# Fitting a minibinder to a MobA-like NTP transferase domain

The surface this binder covers combines the target's proline-rich N-terminal stretch, a helix end with its adjoining loop, and one face of another helix. It is largely nonpolar, with charged side chains nearby. The target is a MobA-like NTP transferase domain-containing protein from an Elusimicrobiota bacterium.

Target sequence: MEAFEPPQVYLLAAGQGRRAGGPKAWRDCDGQPLLRRQLDFLCGFIAGERIAVSIQPDWLRRCQALDGRVQWVGVDPQAPALAAVLALARALPLDHWTYLIHVDMRVWQPEVYGLLAKRALPGTEAVVPVQGGRRGHPVLLSPRLKGVLSLLDPGRDRLDSWLRARDVAVVDVPFPCIHDNWNF

Starting binder, 67 residues: DEYEEEFFFLFKKFVKSTGPTRNFYMFLFLDELEQNPEMKKFIKKQQKKYPNDKILQKFVKLIFKKQ

Predicted complex (target, then binder):
């Protein structure tokens, strides 16, 4: 009954990219960093103040020069993904439905994000897309998870296990790009 | 009709929005039209029903000028 509020984004970009020969965030994507390309896409339909990005701490000055609209959050690149999500949630609280996506997830069809948002019903904890019978990305997180998320311990809990235990709704989408990632 | 209520709700959100948020609602709205072509008839009815609603008239022109 309340008006649908615009969603937020937690963008995970602090990874070291060992298999890719270095951090994927700075990989060239048609003449610019992948991080830039991903932000340009997201900022096309999500206001910058609703985007928080986890980065390695020594990138802060470079990232601020790259884009001043979003919240840059320094996280230890050796820390598990859950620690990054917790840091993002401290900087931009999970007060709205929030897309959780990694910088290398090339889900560059805005219709995917809209279809997930349409399925964000009050009783649902998370929404994921399905194409060809396979789940993909991003994950859309409910604000109802705010309390539970805040209690997680990255030394004990794992992001992937925690997500699998959520009450997840699925949305069929016609876009194979939901599977386009490197480390997931 | 619940389809008409949701469609009209999204339309109002689109009209009230600016910047990237407007694009977000536009994608929701255009997807709805693609999935339910008979919503075009609904929009035409609303256009005729409220001829003095300048926002509605502008939106209808935008939808039916684009493929």
């Amino acid at each position: 009954m309340e008006a649908f509020e615009p969603p937020q984004v937690y963008l995970l970009a602090a990874g070291q990219g060992r298999r890719a020969g270095g951090p994927k965030a700075w990989r060239d994507c048609d003449g610019q960093p992948l991080l830039r390309r991903q932000l340009d896409f997201l900022c096309g339909f999500i206001a910058g103040e609703r985007i928080a990005v986890s980065i390695q701490p020594d990138w802060l000055r470079r990232c601020q020069a790259l884009d001043g609209r979003v919240q840059w959050v320094g996280v230890d690149p050796q820390a598990p993904a859950l620690a990054a999500v917790l840091a993002l949630a401290r900087a931009l609280p999970l007060d709205h439905w929030t897309y959780l996506i990694h910088v290398d997830m090339r889900v560059w069809q805005p219709e995917v994000y809209g279809l997930l948002a349409k399925r964000a019903l009050p009783g649902t904890e998370a929404v994921v897309p399905v194409q060809g019978g396979r789940r993909g990305h991003p994950v859309l997180l409910s604000p109802r998870l705010k309390g539970v998320l805040s209690l997680l311990d990255p030394g004990r809990d794992r992001l992937d296990s925690w997500l699998r235990a959520r009450d997840v709704a699925v949305v069929d989408v016609p876009f194979p790009c939901i599977h386009d990632n490197w480390n997931f | 009709d619940e389809y008409e209520e949701e469609f009209f709700f999204l339309f109002k959100k689109f009209v009230k929005s600016t910047g990237p948020t407007r694009n977000f609602y536009m994608f929701l709205f255009l997807d709805e039209l693609e999935q339910n072509p008979e919503m075009k008839k609904f929009i035409k009815k609303q256009q005729k029903k409220y001829p003095n609603d300048k926002i509605l008239q502008k939106f209808v022109k935008l939808i039916f000028k684009k493929q």

All structures and binding changes here come from computation, with nothing measured in the lab.

The binder's second helix forms the starting interface, running from P20, beside target F45, to D31 and E32, which form salt bridges with target K118. Each trial mutates the current lead, the best design so far.

## F9→Y, K13→R, N23→M and F24→L

Suppose someone claims these mutations would impair recognition of the target. True? True, according to the prediction.

In the first helix, F9 and K13 only graze the target's N-terminus. In the second, N23 hydrogen-bonds to the backbone of target G44, and F24 rests against target P7, F45 and A117. The variant cannot be placed reliably. Methionine lacks asparagine's amide and leucine is smaller than phenylalanine, so either could be responsible.

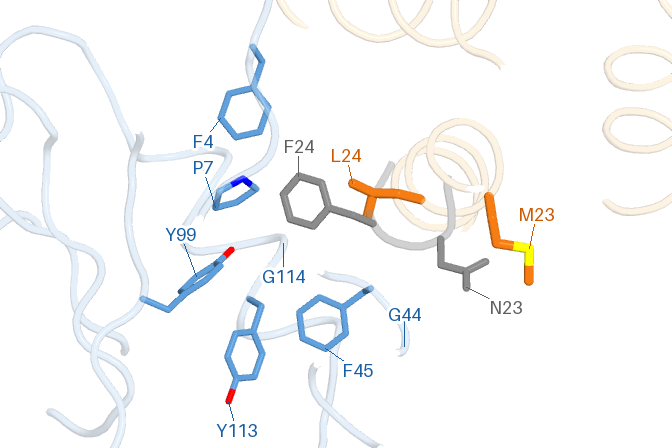
F24→L and N23→M are overlaid on the earlier pose near target P7, G44 and F45, with old side chains gray, new ones orange and target residues blue. In every panel, a dashed line is a polar contact in that particular model; the description keeps to bonds found in a majority of the models.

## F24→W and F27→I

Does this pair help, hurt or make no difference? It helps predicted binding greatly and becomes the current lead.

W24 keeps the phenylalanine's partners, reaches target P6, Y99 and Y113, and hydrogen-bonds to the backbone of target F4. I27 keeps target P110 and adds F45. The larger indole probably fills a hollow better, though the two mutations share the credit.

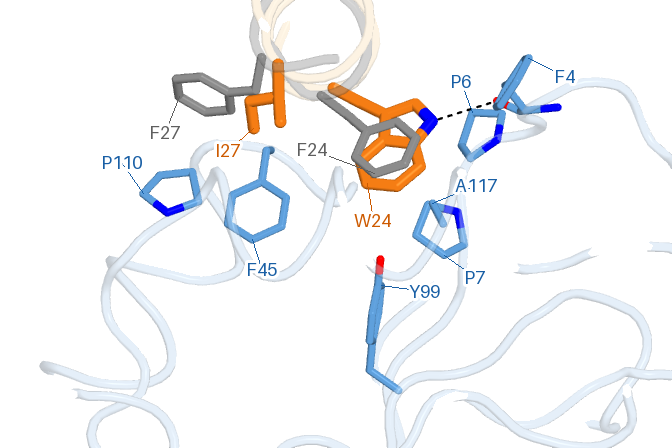
F24→W and F27→I are shown with target P7, F45, Y99 and P110.

## L28→K

If the current lead acquires this lysine, which way does binding move? Sharply downward, the model suggests.

L28, midway along the second helix, nestles against target F4, G114 and K118. Lysine only brushes them, and W24 loses its hydrogen bond. A positive charge likely suits neither the aromatic ring nor the neighboring target lysine.

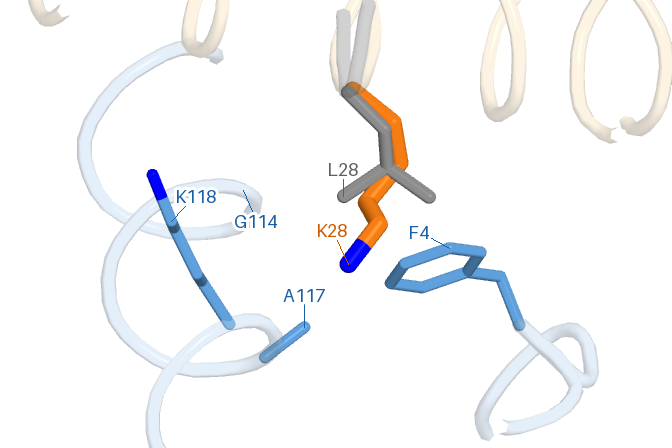
L28→K is shown with target F4, G114 and K118.

## P20→F

What happens to binding with phenylalanine here? It is predicted to get much weaker.

P20 tucks against target F45, I46 and A47, whereas the variant finds no dependable placement. Proline is compact and suits the start of a helix; a bulky ring may not fit.

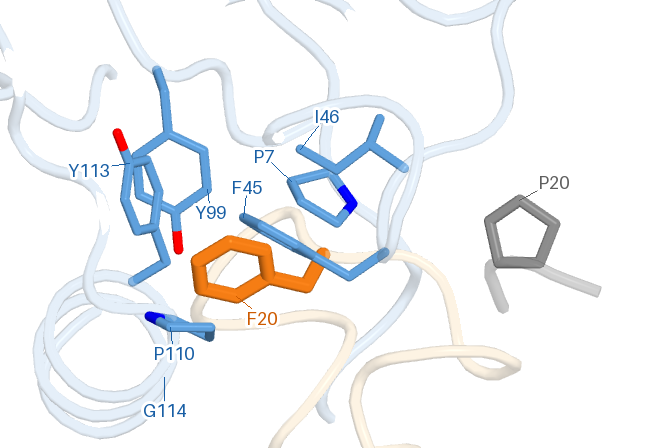
P20→F is overlaid on the earlier pose near target F45 and I46.

## E6→F, N23→T, W24→V and E32→Y

Do these mutations strengthen binding? No, predicted binding falls steeply.

They remove the salt bridges from E6 and E32 to target K118, the amide of N23 and the broad ring of W24. No trustworthy complex emerges. Valine seems too small for the tryptophan's hollow, but its effect is not isolated.

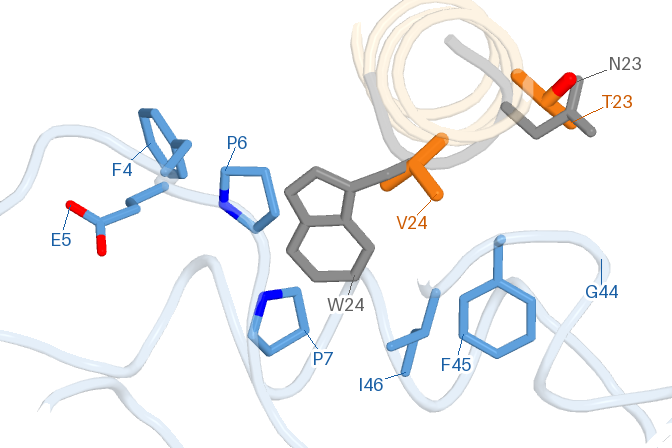
W24→V and N23→T are overlaid on the earlier pose near target P7, G44 and F45.

## E6→R

How does this charge reversal alter recognition? Predicted recognition improves, giving a new current lead.

E6, in the first helix, touches target F4 and pairs with K118. Arginine gives up the salt bridge and merely skims F4. The contacts do not explain the gain.

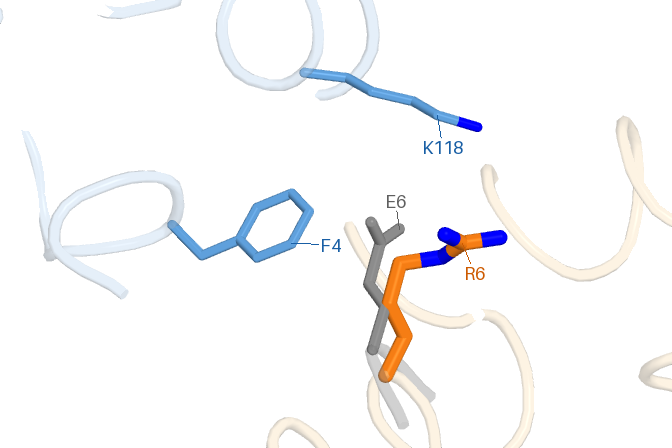
E6→R is shown with target F4 and K118.

## T21→W, N23→S, L28→M and D31→R

Would it be true to say this set impairs recognition? Yes, the predicted loss is large.

T21 lightly touches target P6, N23 bonds to G44, L28 meets F4 and G114, and D31 lies along E111, G114 and L115, hydrogen-bonding to the L115 backbone. With these second-helix positions all changed, the binder's placement becomes uncertain and no single cause stands out.

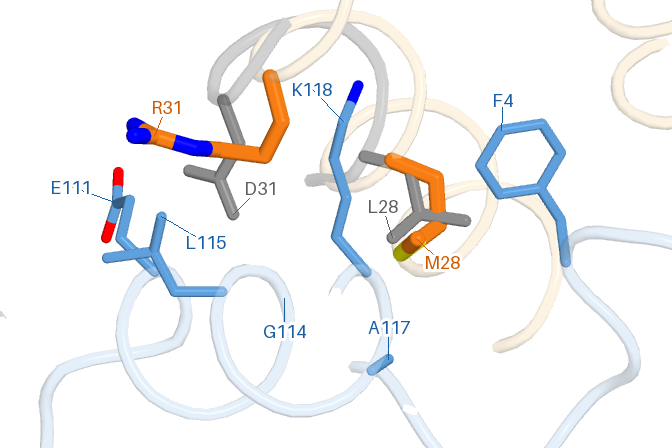
D31→R and L28→M are shown with target F4, E111, G114 and L115.

## F9→W and E32→R

Would you rate these helpful, harmful or neutral? Harmful, by the model's estimate.

W9 keeps target F4 but loses M1. R32 trades its salt bridge with target K118 for contact with F4. Although D31 now pairs with K118, Y25 loses its hydrogen bond and W24 leaves target P6, suggesting a less snug fit.

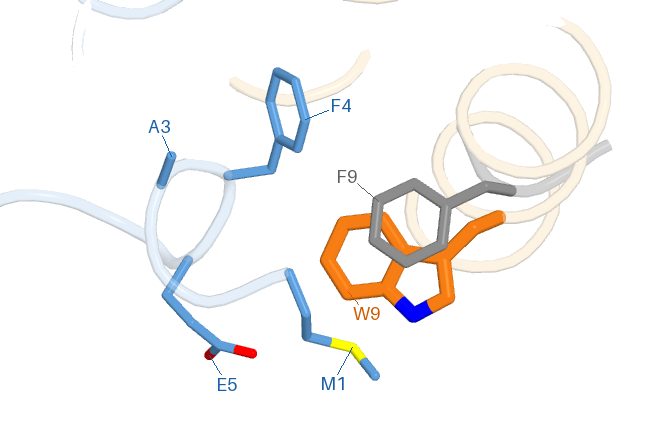
F9→W is shown with target M1 and F4.

## Y25→E

Imagine the current lead with this glutamate: where does binding go? Far downward, in the prediction.

Y25, in the second helix, leans on target P6 and hydrogen-bonds to the F4 backbone. With glutamate, no convincing arrangement appears. Aromatic rings stack well on proline, which a short, charged side chain probably cannot imitate.

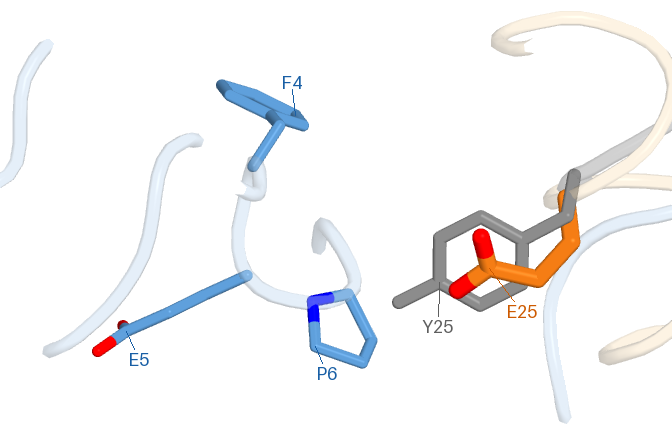
Y25→E is shown with target F4, E5 and P6.

## F9→M and D31→K

What becomes of binding with this pair? Computed binding weakens.

M9 loses target F4 and scarcely reaches M1. K31 gains a salt bridge with target E111 but gives up G114 and the hydrogen bond to L115. Binder E34 also ends up near the like-charged E111, and W24 loses its hydrogen bond. These costs may outweigh the new ion pair.

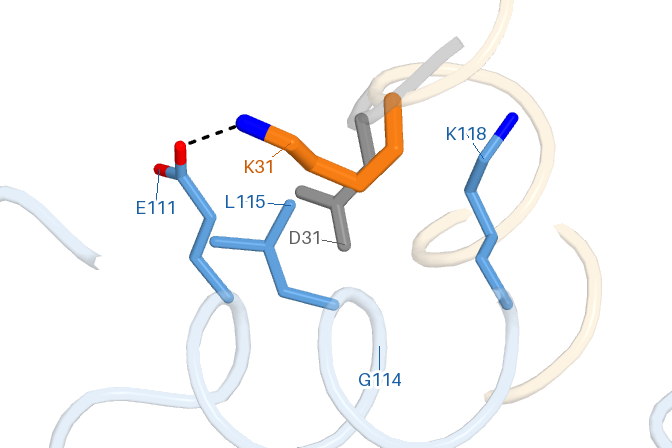
D31→K is shown with target E111, G114 and L115.

## N23→G, L28→Q, D31→K and Q35→R

Does this combination tighten binding? No, it is expected to be much weaker.

G23 loses the hydrogen bond to target G44, polar Q28 loses F4, and K31 retains only E111. Q35 hydrogen-bonds to target K118, whereas R35 brings a like charge beside it. The damage is plausibly spread along the helix.

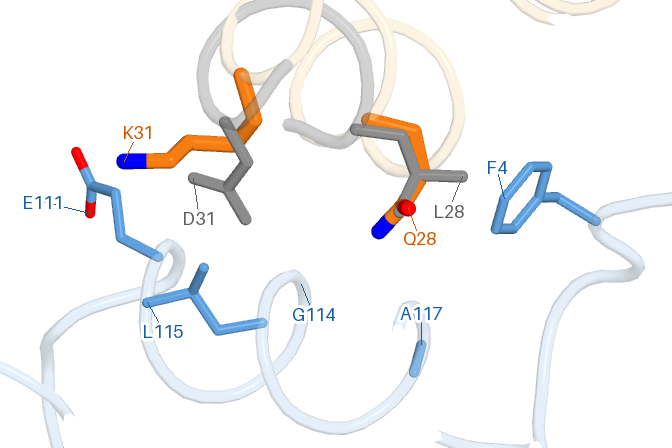
D31→K and L28→Q are shown with target F4, E111 and G114.

## V15→A, D31→V, E34→K and K66→F

How do these mutations affect recognition? It improves in the model, and the variant becomes the current lead.

V31 lays a nonpolar side chain against target G114 and L115. K34 forms a salt bridge with target E111, where E34 had no lasting contact. Positions 15 and 66 stay off the interface, so the second-helix pair is the likelier source of the gain.

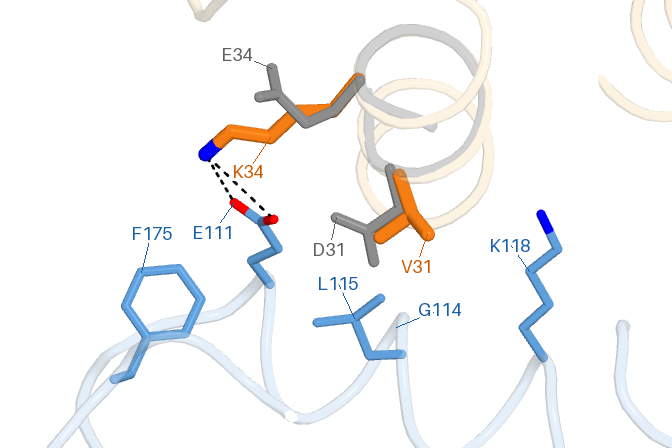
D31→V and E34→K are shown with target E111, G114 and L115.

## F9→A and L10→I

Someone expects this pair to impair recognition. Is that so? No, predicted recognition improves, and this becomes the current lead.

F9 touches target M1 and F4, and L10 touches F4; neither replacement keeps a steady contact. The contacts offer no explanation, but these first-helix interactions appear dispensable.

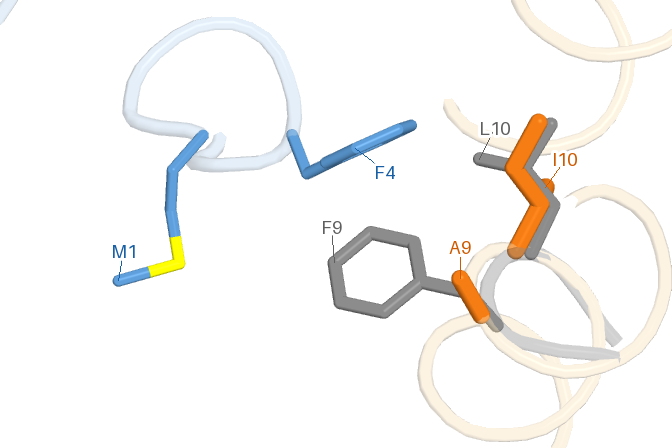
F9→A and L10→I are shown with target M1 and F4.

## I10→L, Y25→A, I27→V and Q35→V

Helpful, harmful or neutral? Very harmful to predicted binding.

L10 regains target F4, and V27 keeps F45 and P110. However, A25 loses target P6, and V35 touches K118 without hydrogen-bonding to it. Losing the tyrosine is a reasonable suspect, given Y25→E, though it is not isolated here.

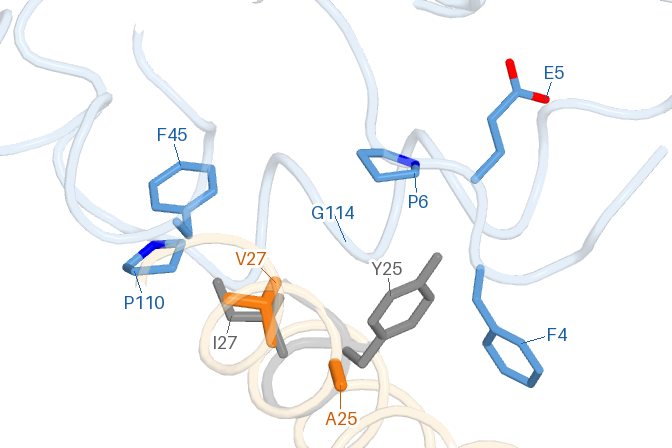
I27→V and Y25→A are shown with target P6, F45 and P110.

## N52→G and F59→G

Give the current lead these glycines, and which way does binding shift? Downward, as modelled.

Neither position, in a loop and the fourth helix respectively, holds the target before or after, yet L28 loses target F4. Glycine is flexible and favors helices poorly, so the binder's fold may loosen.

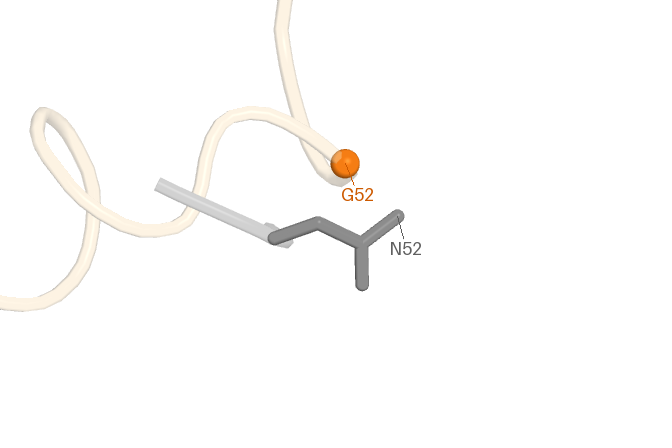
N52→G is shown, with no target residue near enough to draw.

## K13→A and Q67→A

What happens with these alanines? Predicted binding is roughly unchanged, and the current lead stays.

K13 has a salt bridge with target E5, while A13 just grazes A3. The terminal position 67 stays clear of the target. The ion pair may add little, or new contacts from A9 to target M1 and E32 to K118 may compensate.

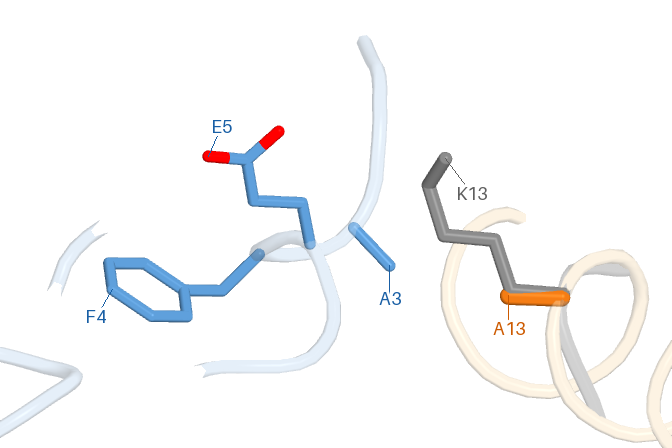
K13→A is shown with target A3 and E5.

## K12→R

Does arginine strengthen binding? No, computed binding stays about the same, so it is not adopted.

This first-helix position keeps its charge and has no steady target contact with either side chain.

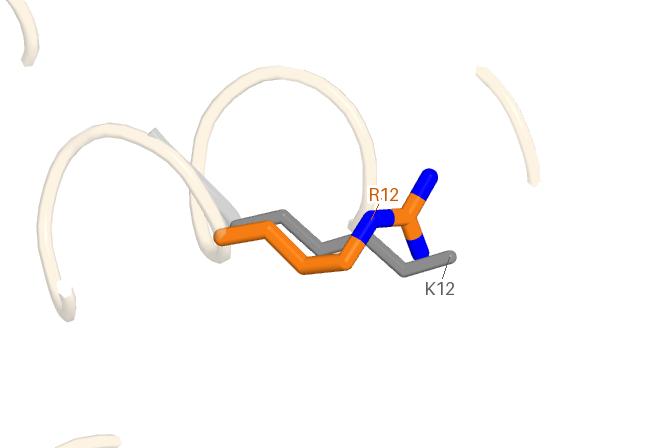
K12→R is shown, with no target residue within drawing range.

## What this target wants

The best design comes from the F9→A and L10→I trial and also carries E6→R, V15→A, F24→W, F27→I, D31→V, E34→K and K66→F. Its interface is modelled confidently, and its predicted binding is far better than the start's.

Final sequence: DEYEERFFAIFKKFAKSTGPTRNWYMILFLVELKQNPEMKKFIKKQQKKYPNDKILQKFVKLIFKFQ

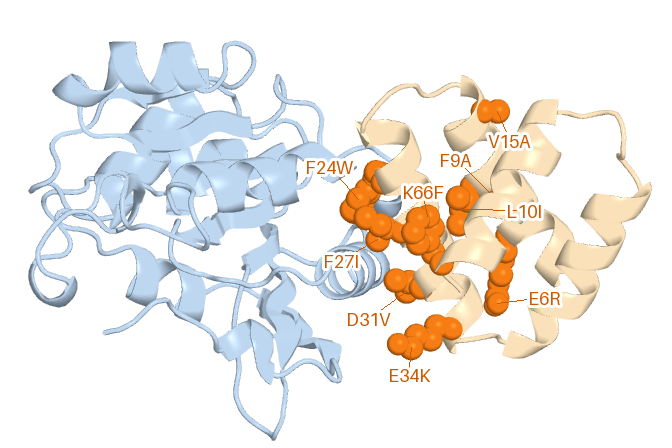
The final complex shows the target in pale blue, the binder in pale orange and the mutated side chains as orange spheres.

The predictions favor a binder whose second helix carries the interface with a mostly nonpolar face. That means compact P20 against target F45 and I46, a large aromatic at 24 among target P7, F45, Y99 and Y113, and Y25 on target P6. Aliphatic I27, L28 and V31 cover target P110, F4 and L115 respectively.

Polar partners complete the favored design: N23 for the target G44 backbone, K34 for target E111, and E32 and Q35 for target K118. The support for these comes only from combined mutations.

The predictions argue most directly against phenylalanine at 20, glutamate at 25 and lysine at 28. More tentatively, they disfavor shrinking 24, placing positive charges at 31, 32 or 35, and introducing glycines into the supporting fold.